The target is DNA-directed RNA polymerase subunit sigma-24 from Pseudoalteromonas.

Target sequence: MEPSKVALLVLSAQQGNRRAFETLCEAFYQPSWRFAMKLSGQRACADDICQDVWTSVAKKLGQLKEPSAFRAWVFRAIYRRFISQKQGESRFEDTQPEQAYETPDLDTSLSILALINQLADDERHCVYLFYLEQMSLRDIANILDVPQGTVKSRLNRARAQLRAMVNEEQAS

Starting minibinder sequence: QKKLSADEIFELIDNYDSDDPQEQREYLEMLKEEAKEGIAETDDEESKDDYKVALLLVNLMLAVYSQNENPDDDEEEEEEEE

Predicted starting complex, target first:
Amino acid sequence: MEPSKVALLVLSAQQGNRRAFETLCEAFYQPSWRFAMKLSGQRACADDICQDVWTSVAKKLGQLKEPSAFRAWVFRAIYRRFISQKQGESRFEDTQPEQAYETPDLDTSLSILALINQLADDERHCVYLFYLEQMSLRDIANILDVPQGTVKSRLNRARAQLRAMVNEEQAS
Amino acid sequence: QKKLSADEIFELIDNYDSDDPQEQREYLEMLKEEAKEGIAETDDEESKDDYKVALLLVNLMLAVYSQNENPDDDEEEEEEEE
């Protein structure tokens, strides 16, 4: 969905247009759920995060001052909910296999996705937002609540780790 | 025949701020070609690995862009526009 169309839908929904809000939900629920799934690695957690976030979005849309920032605003809410859930408890899930979540439409990129999944959380989140969601460094800094320089340094470290992993695959 | 290093490719990706999907795709296609040339022309294995990571990440961005903004089901074989 085009950013200018998103801004128009947000403005209309802020004025009470229910169909505009429904259109925003139809466009952004699945991408936000994929992000929650990439963060949590577990479907039940992603479902819970999205339920809470979209309930909050419905109540707080009128507080969004920049309509074109809607996507980043939703992603920030997803990330904050995930961090709050993780800090308040650790779900007693002894399984950490993220292999059940596949990206079949990205077959040409499957090896790099596997390597990205091996990164530490902070680097992995920045790489996902930058390369898979194609967000700006500024938006990523806002979503993760860190300075932009921290995002840049995390991306640099992630790429260094990816280089080492690529070298290992070739050595065999 | 001045080519970009892999670090320069990453800096260009990191600093590119685009809200225009067509301009972003063209920019990434250019960087894809720079990475491929780096792989082909570089003898040093470490530098070659840097270019390979750049190529893999640019290809990932291009694949995600094609799926999310223009869901034409990857009809790149036909070279058609709708």
């Amino acid at each position: 969905m085009e950013p200018s169309k998103v801004a128009l839908l947000v403005l209309s929904a802020q004025q009470g247009n229910r169909r505009a809000f429904e259109t925003l939900c139809e466009a952004f629920y699945q991408p936000s759920w994929r992000f929650a799934m990439k963060l949590s690695g577990q479907r039940a957690c992603a479902d819970d995060i999205c339920q809470d976030v979209w309930t909050s979005v419905a109540k707080k849309l009128g507080q969004l001052k920049e309509p074109s920032a809607f996507r980043a605003w939703v992603f920030r809410a997803i990330y904050r909910r995930f961090i709050s859930q993780k800090q308040g408890e650790s779900r007693f899930e002894d399984t950490q296999p993220e292999q059940a979540y596949e990206t079949p439409d990205l077959d040409t990129s499957l090896s790099i996705l596997a390597l990205i999944n091996q990164l530490a959380d902070d680097e992995r989140h920045c790489v996902y937002l930058f390369y898979l969601e194609q967000m700006s460094l500024r938006d990523i800094a806002n979503i993760l609540d860190v300075p932009q320089g921290t995002v840049k340094s995390r991306l640099n470290r992630a790429r260094a780790q990816l280089r080492a992993m690529v070298n290992e695959e070739q050595a065999s | 025949q001045k080519k970009l290093s892999a670090d320069e490719i990453f800096e260009l990706i990191d600093n590119y701020d685009s809200d225009d999907p067509q301009e972003q795709r063209e920019y990434l296609e250019m960087l894809k070609e720079e990475a491929k040339e780096g792989i082909a022309e570089t003898d040093d294995e470490e530098s070659k690995d840097d270019y390979k990571v750049a190529l893999l990440l640019v290809n990932l961005m291009l694949a995600v862009y094609s799926q999310n903004e223009n869901p034409d089901d990857d009809e790149e074989e036909e070279e058609e526009e709708e």

Every complex described here is modelled, and every binding outcome is a prediction rather than a measurement.

## Round 1

Problem: How does the binder fare with D17V in a loop, plus E45H and Q67V in helix 3?

Solution: It is expected to be a much weaker binder than the start. Faint contacts vanish between D17 and target S136 and R138, and between E45 and target Q170. Binder D49 also loses its hydrogen bond to Q170. Position 67 has no stable contact either way, and no single change can be blamed.

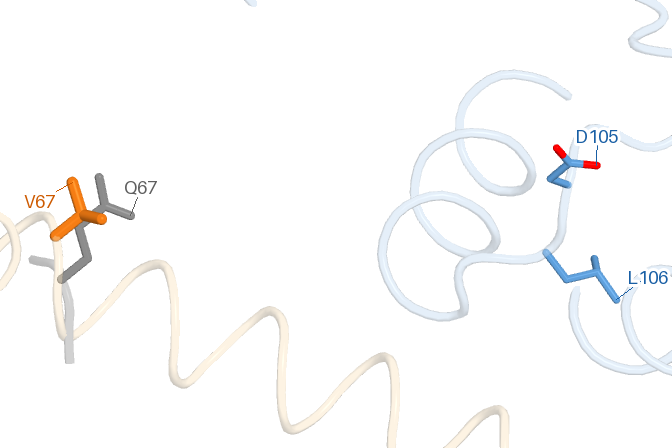
Q67V with target D105 and L106, showing the old side chain in gray, the new in orange and target residues in blue. In every panel, a dashed line is a polar contact in that particular model; the text goes by what most predictions agree on, which may be fewer bonds.

## Round 2

Problem: What follows from E11Y in helix 1, D17S in the loop and N68M in helix 3?

Solution: A much weaker binder than the start is expected. It cannot be placed reliably, so its contacts are unknown. Tyrosine lacks the charge behind E11's salt bridge to target K152, which may contribute.

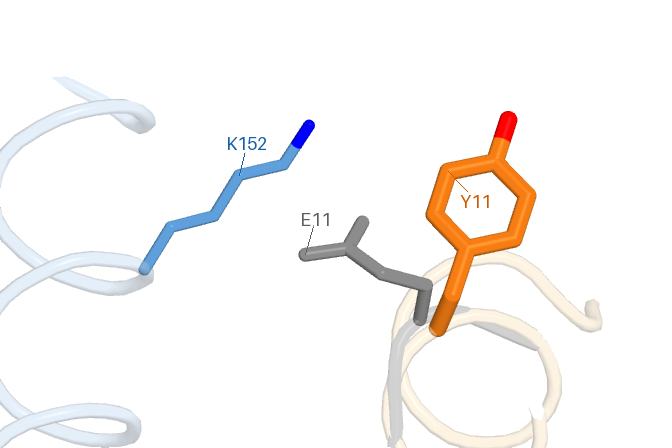
E11Y beside target K152.

## Round 3

Problem: What does E11K do alone?

Solution: It is expected to give a weaker binder, so the start remains the best design so far. The salt bridge to target K152 disappears with nothing replacing it, suggesting that this lysine favors an acidic partner.

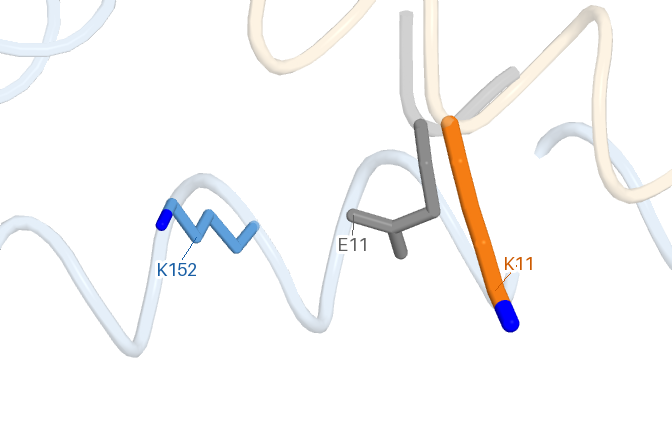
E11K beside target K152.

## Round 4

Problem: How does D49L in helix 3 compare?

Solution: This is expected to be a stronger binder, and D49L is carried forward. Leucine trades aspartate's hydrogen bond to target Q170 for packing against V166 and N167, probably because a nonpolar side chain suits that patch. Binder E46 also gains a salt bridge and a backbone hydrogen bond with target R163.

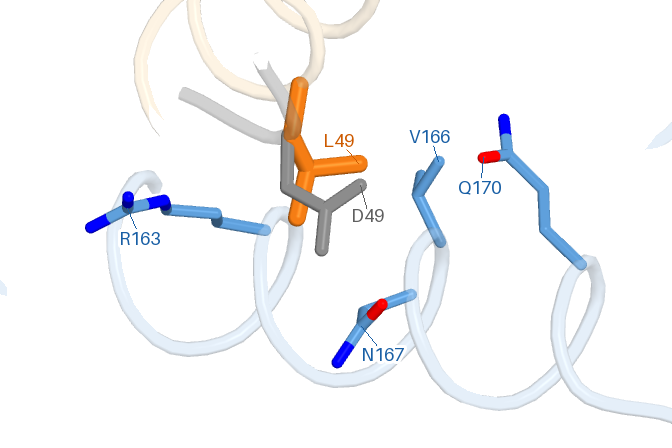
D49L with target R163, V166, N167 and Q170.

## Round 5

Problem: What is the effect of V64Y in helix 3?

Solution: The variant is expected to be a weaker binder than the best design so far. Both side chains rest against target L132, but binder L57 loses contact with target I112. The larger ring may disturb how the helix sits.

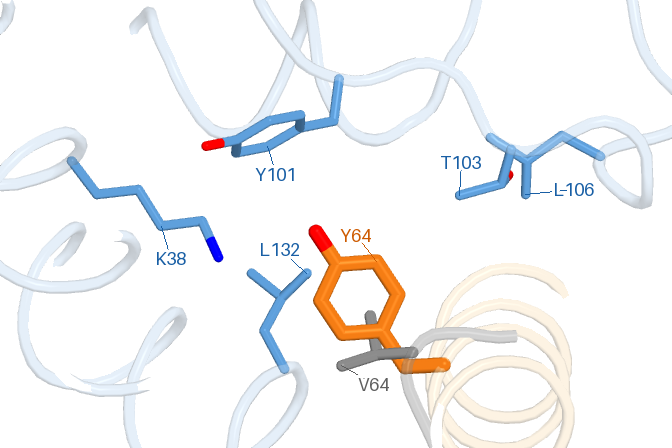
V64Y with target residues including L106 and L132.

## Round 6

Problem: What happens with I13R, L28D and L49Y, in helices 1, 2 and 3 respectively?

Solution: Predicted binding is about the same, and none is kept. Arginine retains position 13's contact with target F130, while position 28 stays out of the interface. Y49 meets target N167 and Q170 instead of V166 and N167, and binder E46 loses its backbone hydrogen bond to target R163.

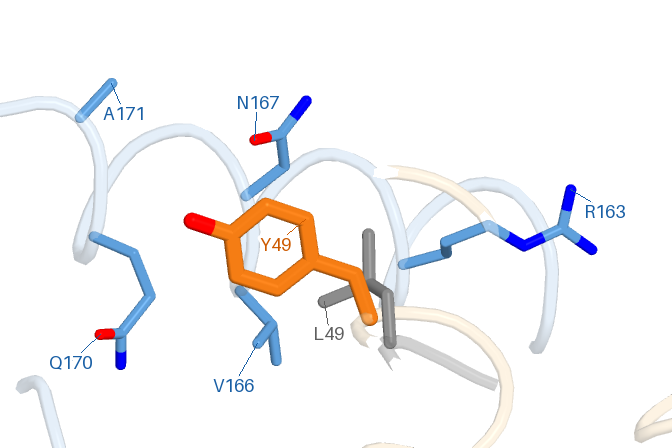
L49Y with target residues including V166, N167 and Q170.

## Round 7

Problem: How do K52H, L60Y and V64F in helix 3 fare together?

Solution: The expected result is a weaker binder. H52 keeps the hydrogen bond to target Q170 and adds packing there and against V166. Y60 reaches beyond target L113 and L132 to I112, I116, V127 and Y131, while F64 stays against L132. However, the binder shifts, separating its I13 from target F130 and its L57 from target I112. Added bulk may win local contacts at the expense of the overall fit.

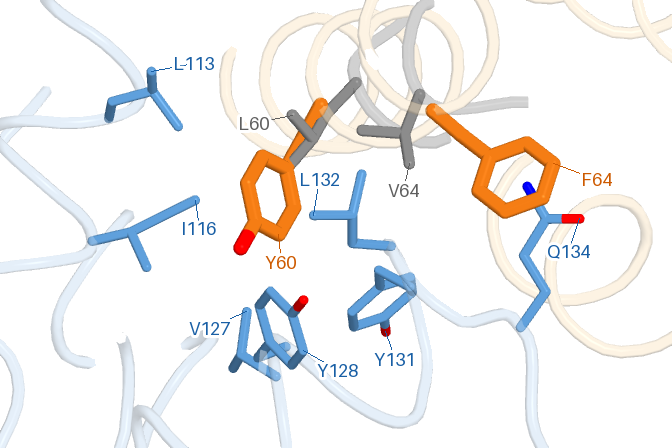
L60Y and V64F with target residues including L113, I116, Y131 and L132.

## Round 8

Problem: What does the loop change D73A do?

Solution: An equally strong binder is expected, and D73 stays. Neither side chain engages the target steadily, which probably explains the indifference.

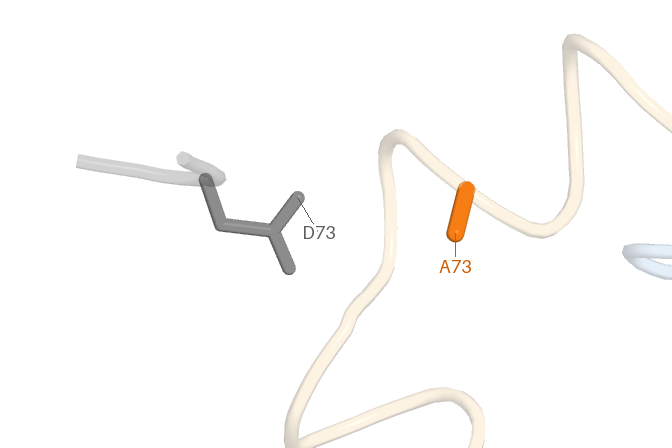
D73A, with the old binder overlaid on the new pose and no target residue near enough to draw.

## Round 9

Problem: What comes of M61K, A63K and Y65L in helix 3?

Solution: The design is expected to be a stronger binder, and all three changes join D49L. K61 keeps methionine's packing against target Y131 and backbone hydrogen bond to Q134, adding packing against Q134 and a hydrogen bond to the F130 backbone. Lysine plausibly fits because it combines a long nonpolar stem with a hydrogen-bonding tip.

K63 reaches target T108, which alanine does not. L65 only grazes target Q134, where tyrosine packs, but binder V64 now meets that residue. Binder K52 loses its hydrogen bond to target Q170. The gain cannot be assigned to any one change.

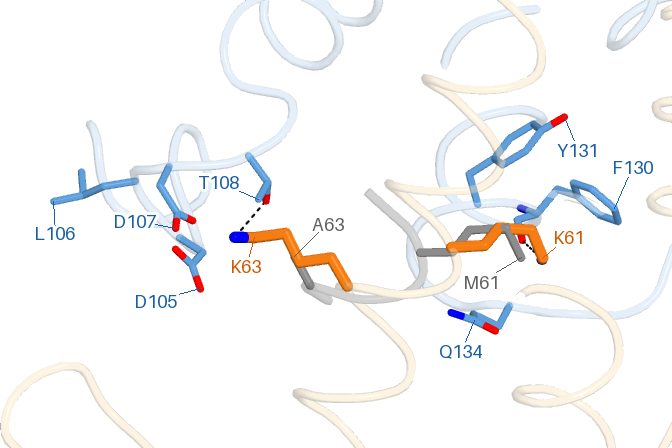
M61K and A63K with target residues including T108, F130, Y131 and Q134.

## Round 10

Problem: How does K52Q in helix 3 compare with the best design so far?

Solution: It is expected to be a comparable binder and is not adopted. Glutamine hydrogen-bonds to target Q170, which lysine only brushes, so that bond appears to add little.

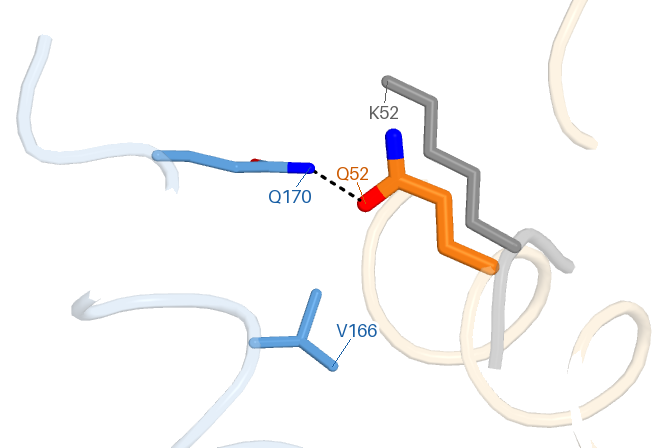
K52Q with target V166 and Q170.

## Round 11

Problem: What follows from Q67S, late in helix 3?

Solution: Predicted binding holds level, and Q67 stays. A marginal contact with target D105 disappears. Binder K52 regains its hydrogen bond to target Q170, while binder V53 loses contact with target V166.

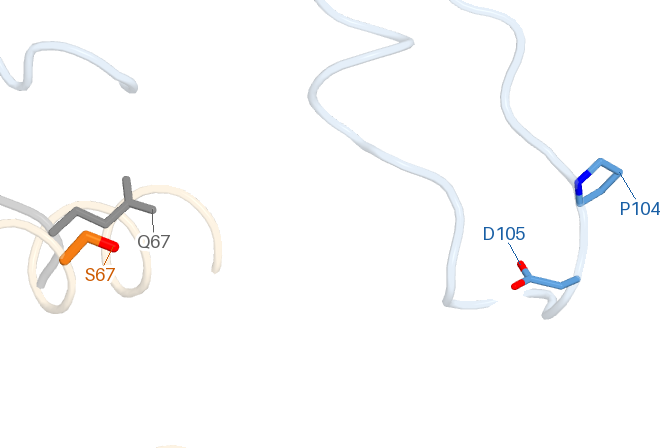
Q67S with target P104 and D105.

## Round 12

Problem: What do E46L, K61Q and L65A do in helix 3?

Solution: Together they are expected to make a weaker binder. L46 loses glutamate's salt bridge and backbone hydrogen bond to target R163. Q61 still meets target Y131 but gives up F130 and Q134, while position 65 still only skims Q134. New hydrogen bonds from binder K52 and N68 to target Q170 and Q134, respectively, apparently fail to compensate. The losses at 46 and 61 are both plausible causes.

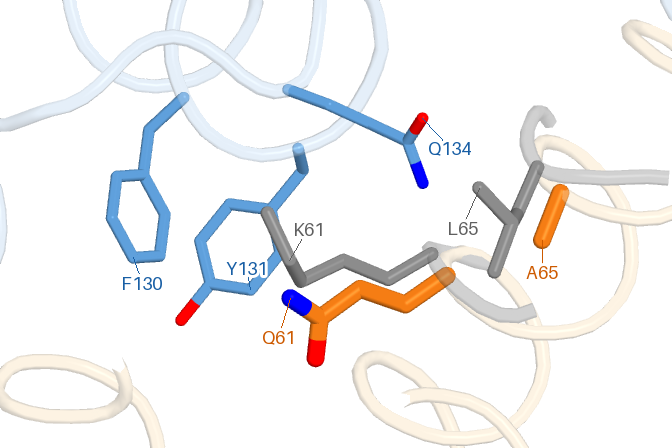
K61Q and L65A with target F130, Y131 and Q134.

## Round 13

Problem: How does E11D in helix 1 fare?

Solution: A similarly strong binder is expected, and E11 stays. The shorter acid keeps the salt bridge to target K152, and binder D14 gains one there too. Alongside E11K, this suggests that charge matters more than length here.

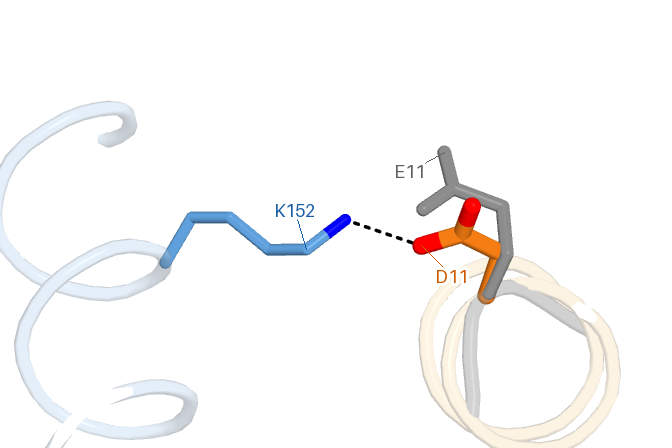
E11D beside target K152.

## Round 14

Problem: What happens when E11K in helix 1 accompanies K52M and L60N in helix 3?

Solution: This is expected to be a much weaker binder. Its placement is too uncertain to assign contacts. E11K removes an acid that pairs with target K152, while K52 has only a slight contact with target Q170 to lose. L60N puts a polar amide where leucine lies against target Y131 and L132, possibly compounding the charge reversal.

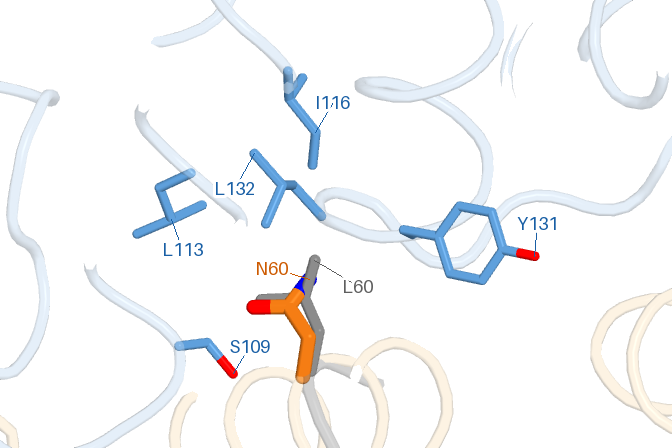
L60N overlaid on the earlier design's pose, with target residues including L113, Y131 and L132.

## Round 15

Problem: What is the effect of the loop change D17E?

Solution: Expected binding is essentially unchanged, so D17 stays. The longer acid just reaches target R138, and binder D14 gains a salt bridge to target K152, without evident benefit.

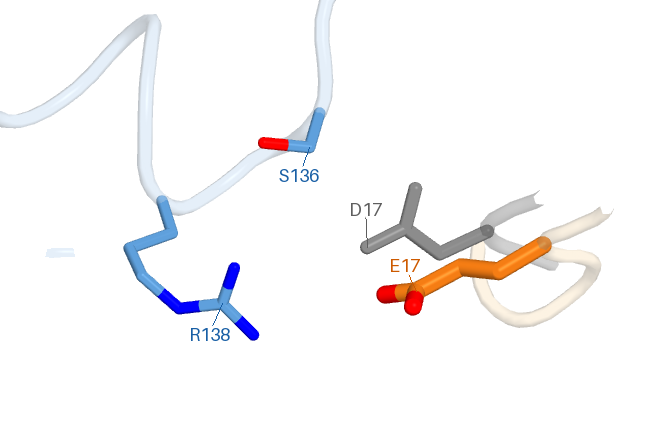
D17E with target S136 and R138.

## Round 16

Problem: What does S47A in helix 3 do?

Solution: The variant is expected to be about as strong a binder and is set aside. Neither residue makes a lasting target contact, and the loss of binder V53's packing against target V166 seems tolerated.

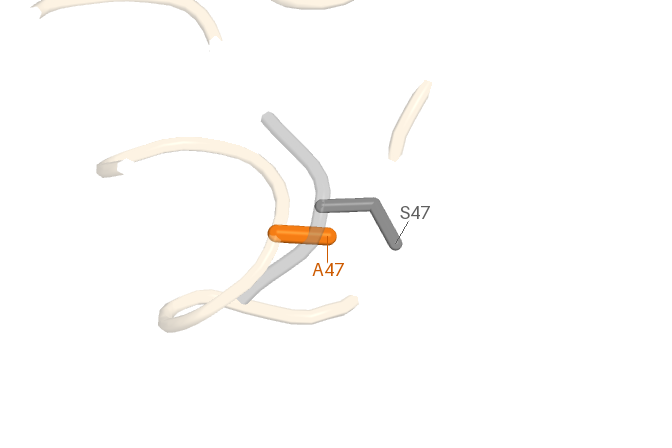
S47A, with no target residue near enough to draw.

## Round 17

Problem: How does N15G in helix 1 fare with D50G and E69M in helix 3?

Solution: A comparable binder is expected, and none is kept. Position 15 loses a glancing contact with target K152, and position 69 stays unengaged. G50 gives up aspartate's packing and salt bridge with target R163, and binder E46 loses its backbone hydrogen bond there, though binder K52 regains its bond to target Q170. The contacts do not explain why these losses cost so little.

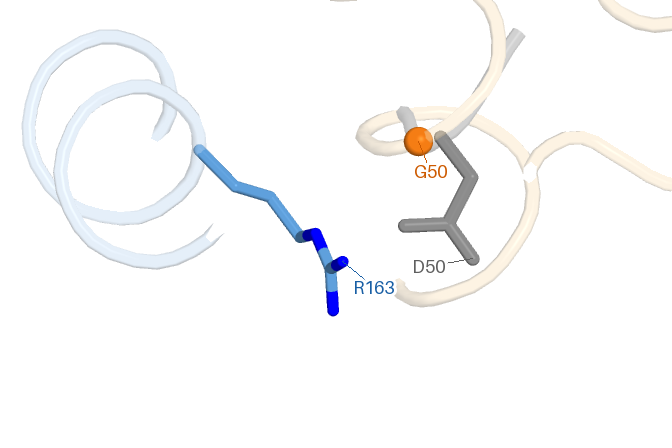
D50G beside target R163.

## Round 18

Problem: What comes of Q24M in helix 2?

Solution: Predicted binding is about level, and Q24 stays. Glutamine only grazes target Q134 and methionine makes no stable contact, so little seems to be at stake.

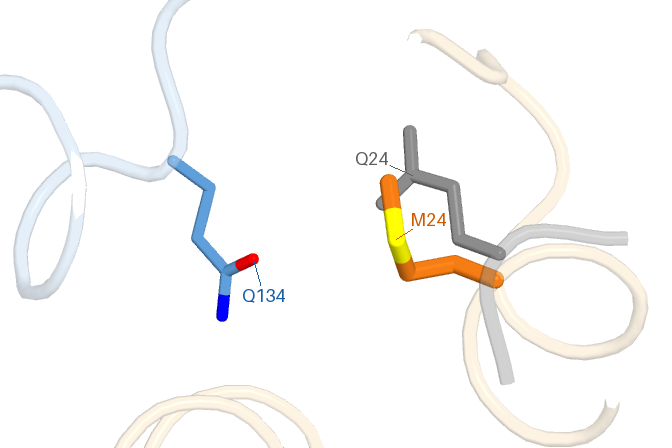
Q24M beside target Q134.

## What the predictions favor

The best design overall comes from round 9 and carries D49L, M61K, A63K and Y65L. It is expected to be a stronger binder than the start, and its interface is modelled with confidence.

Final sequence: QKKLSADEIFELIDNYDSDDPQEQREYLEMLKEEAKEGIAETDDEESKLDYKVALLLVNLKLKVLSQNENPDDDEEEEEEEE

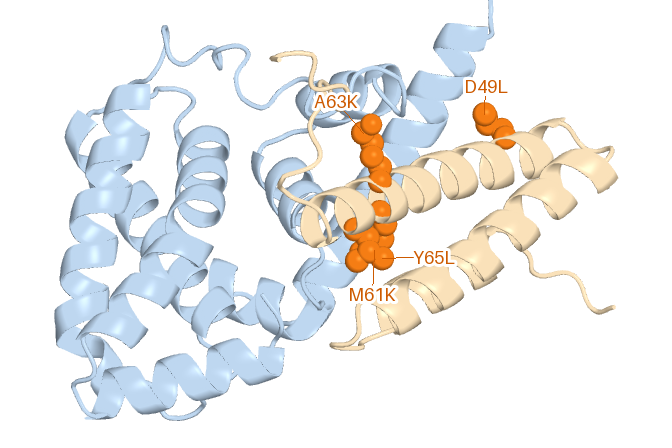
The final complex, with the target pale blue, the binder pale orange and side chains that differ from the start as orange spheres.

The predictions favor a helix 3 with a nonpolar face of moderate bulk: binder L56, L57, L60 and V64 cover a target surface that includes I112, Y131, L132 and L162. Leucine is preferred to aspartate at binder position 49, beside target V166 and N167. K61, K63 and L65 are favored as a group, with K61 engaging target F130, Y131 and Q134, and K63 meeting target T108.

Around this core, binder acids pair with the target's basic residues: glutamate or aspartate at 11 with K152, D14 with R159, and E46 and D50 with R163, although D50 appears dispensable in the combination tried. Binder F10 and I13 add packing against target R159 and F130, respectively.

The predictions disfavor lysine at binder position 11 and tyrosine at 64. Less certainly, since these changes come in groups, they also disfavor tyrosine or asparagine at 60, replacing E46 and K61 together, and combining D17V, E45H and Q67V. Extra contacts seem to offer little when the existing packing has to shift to admit them.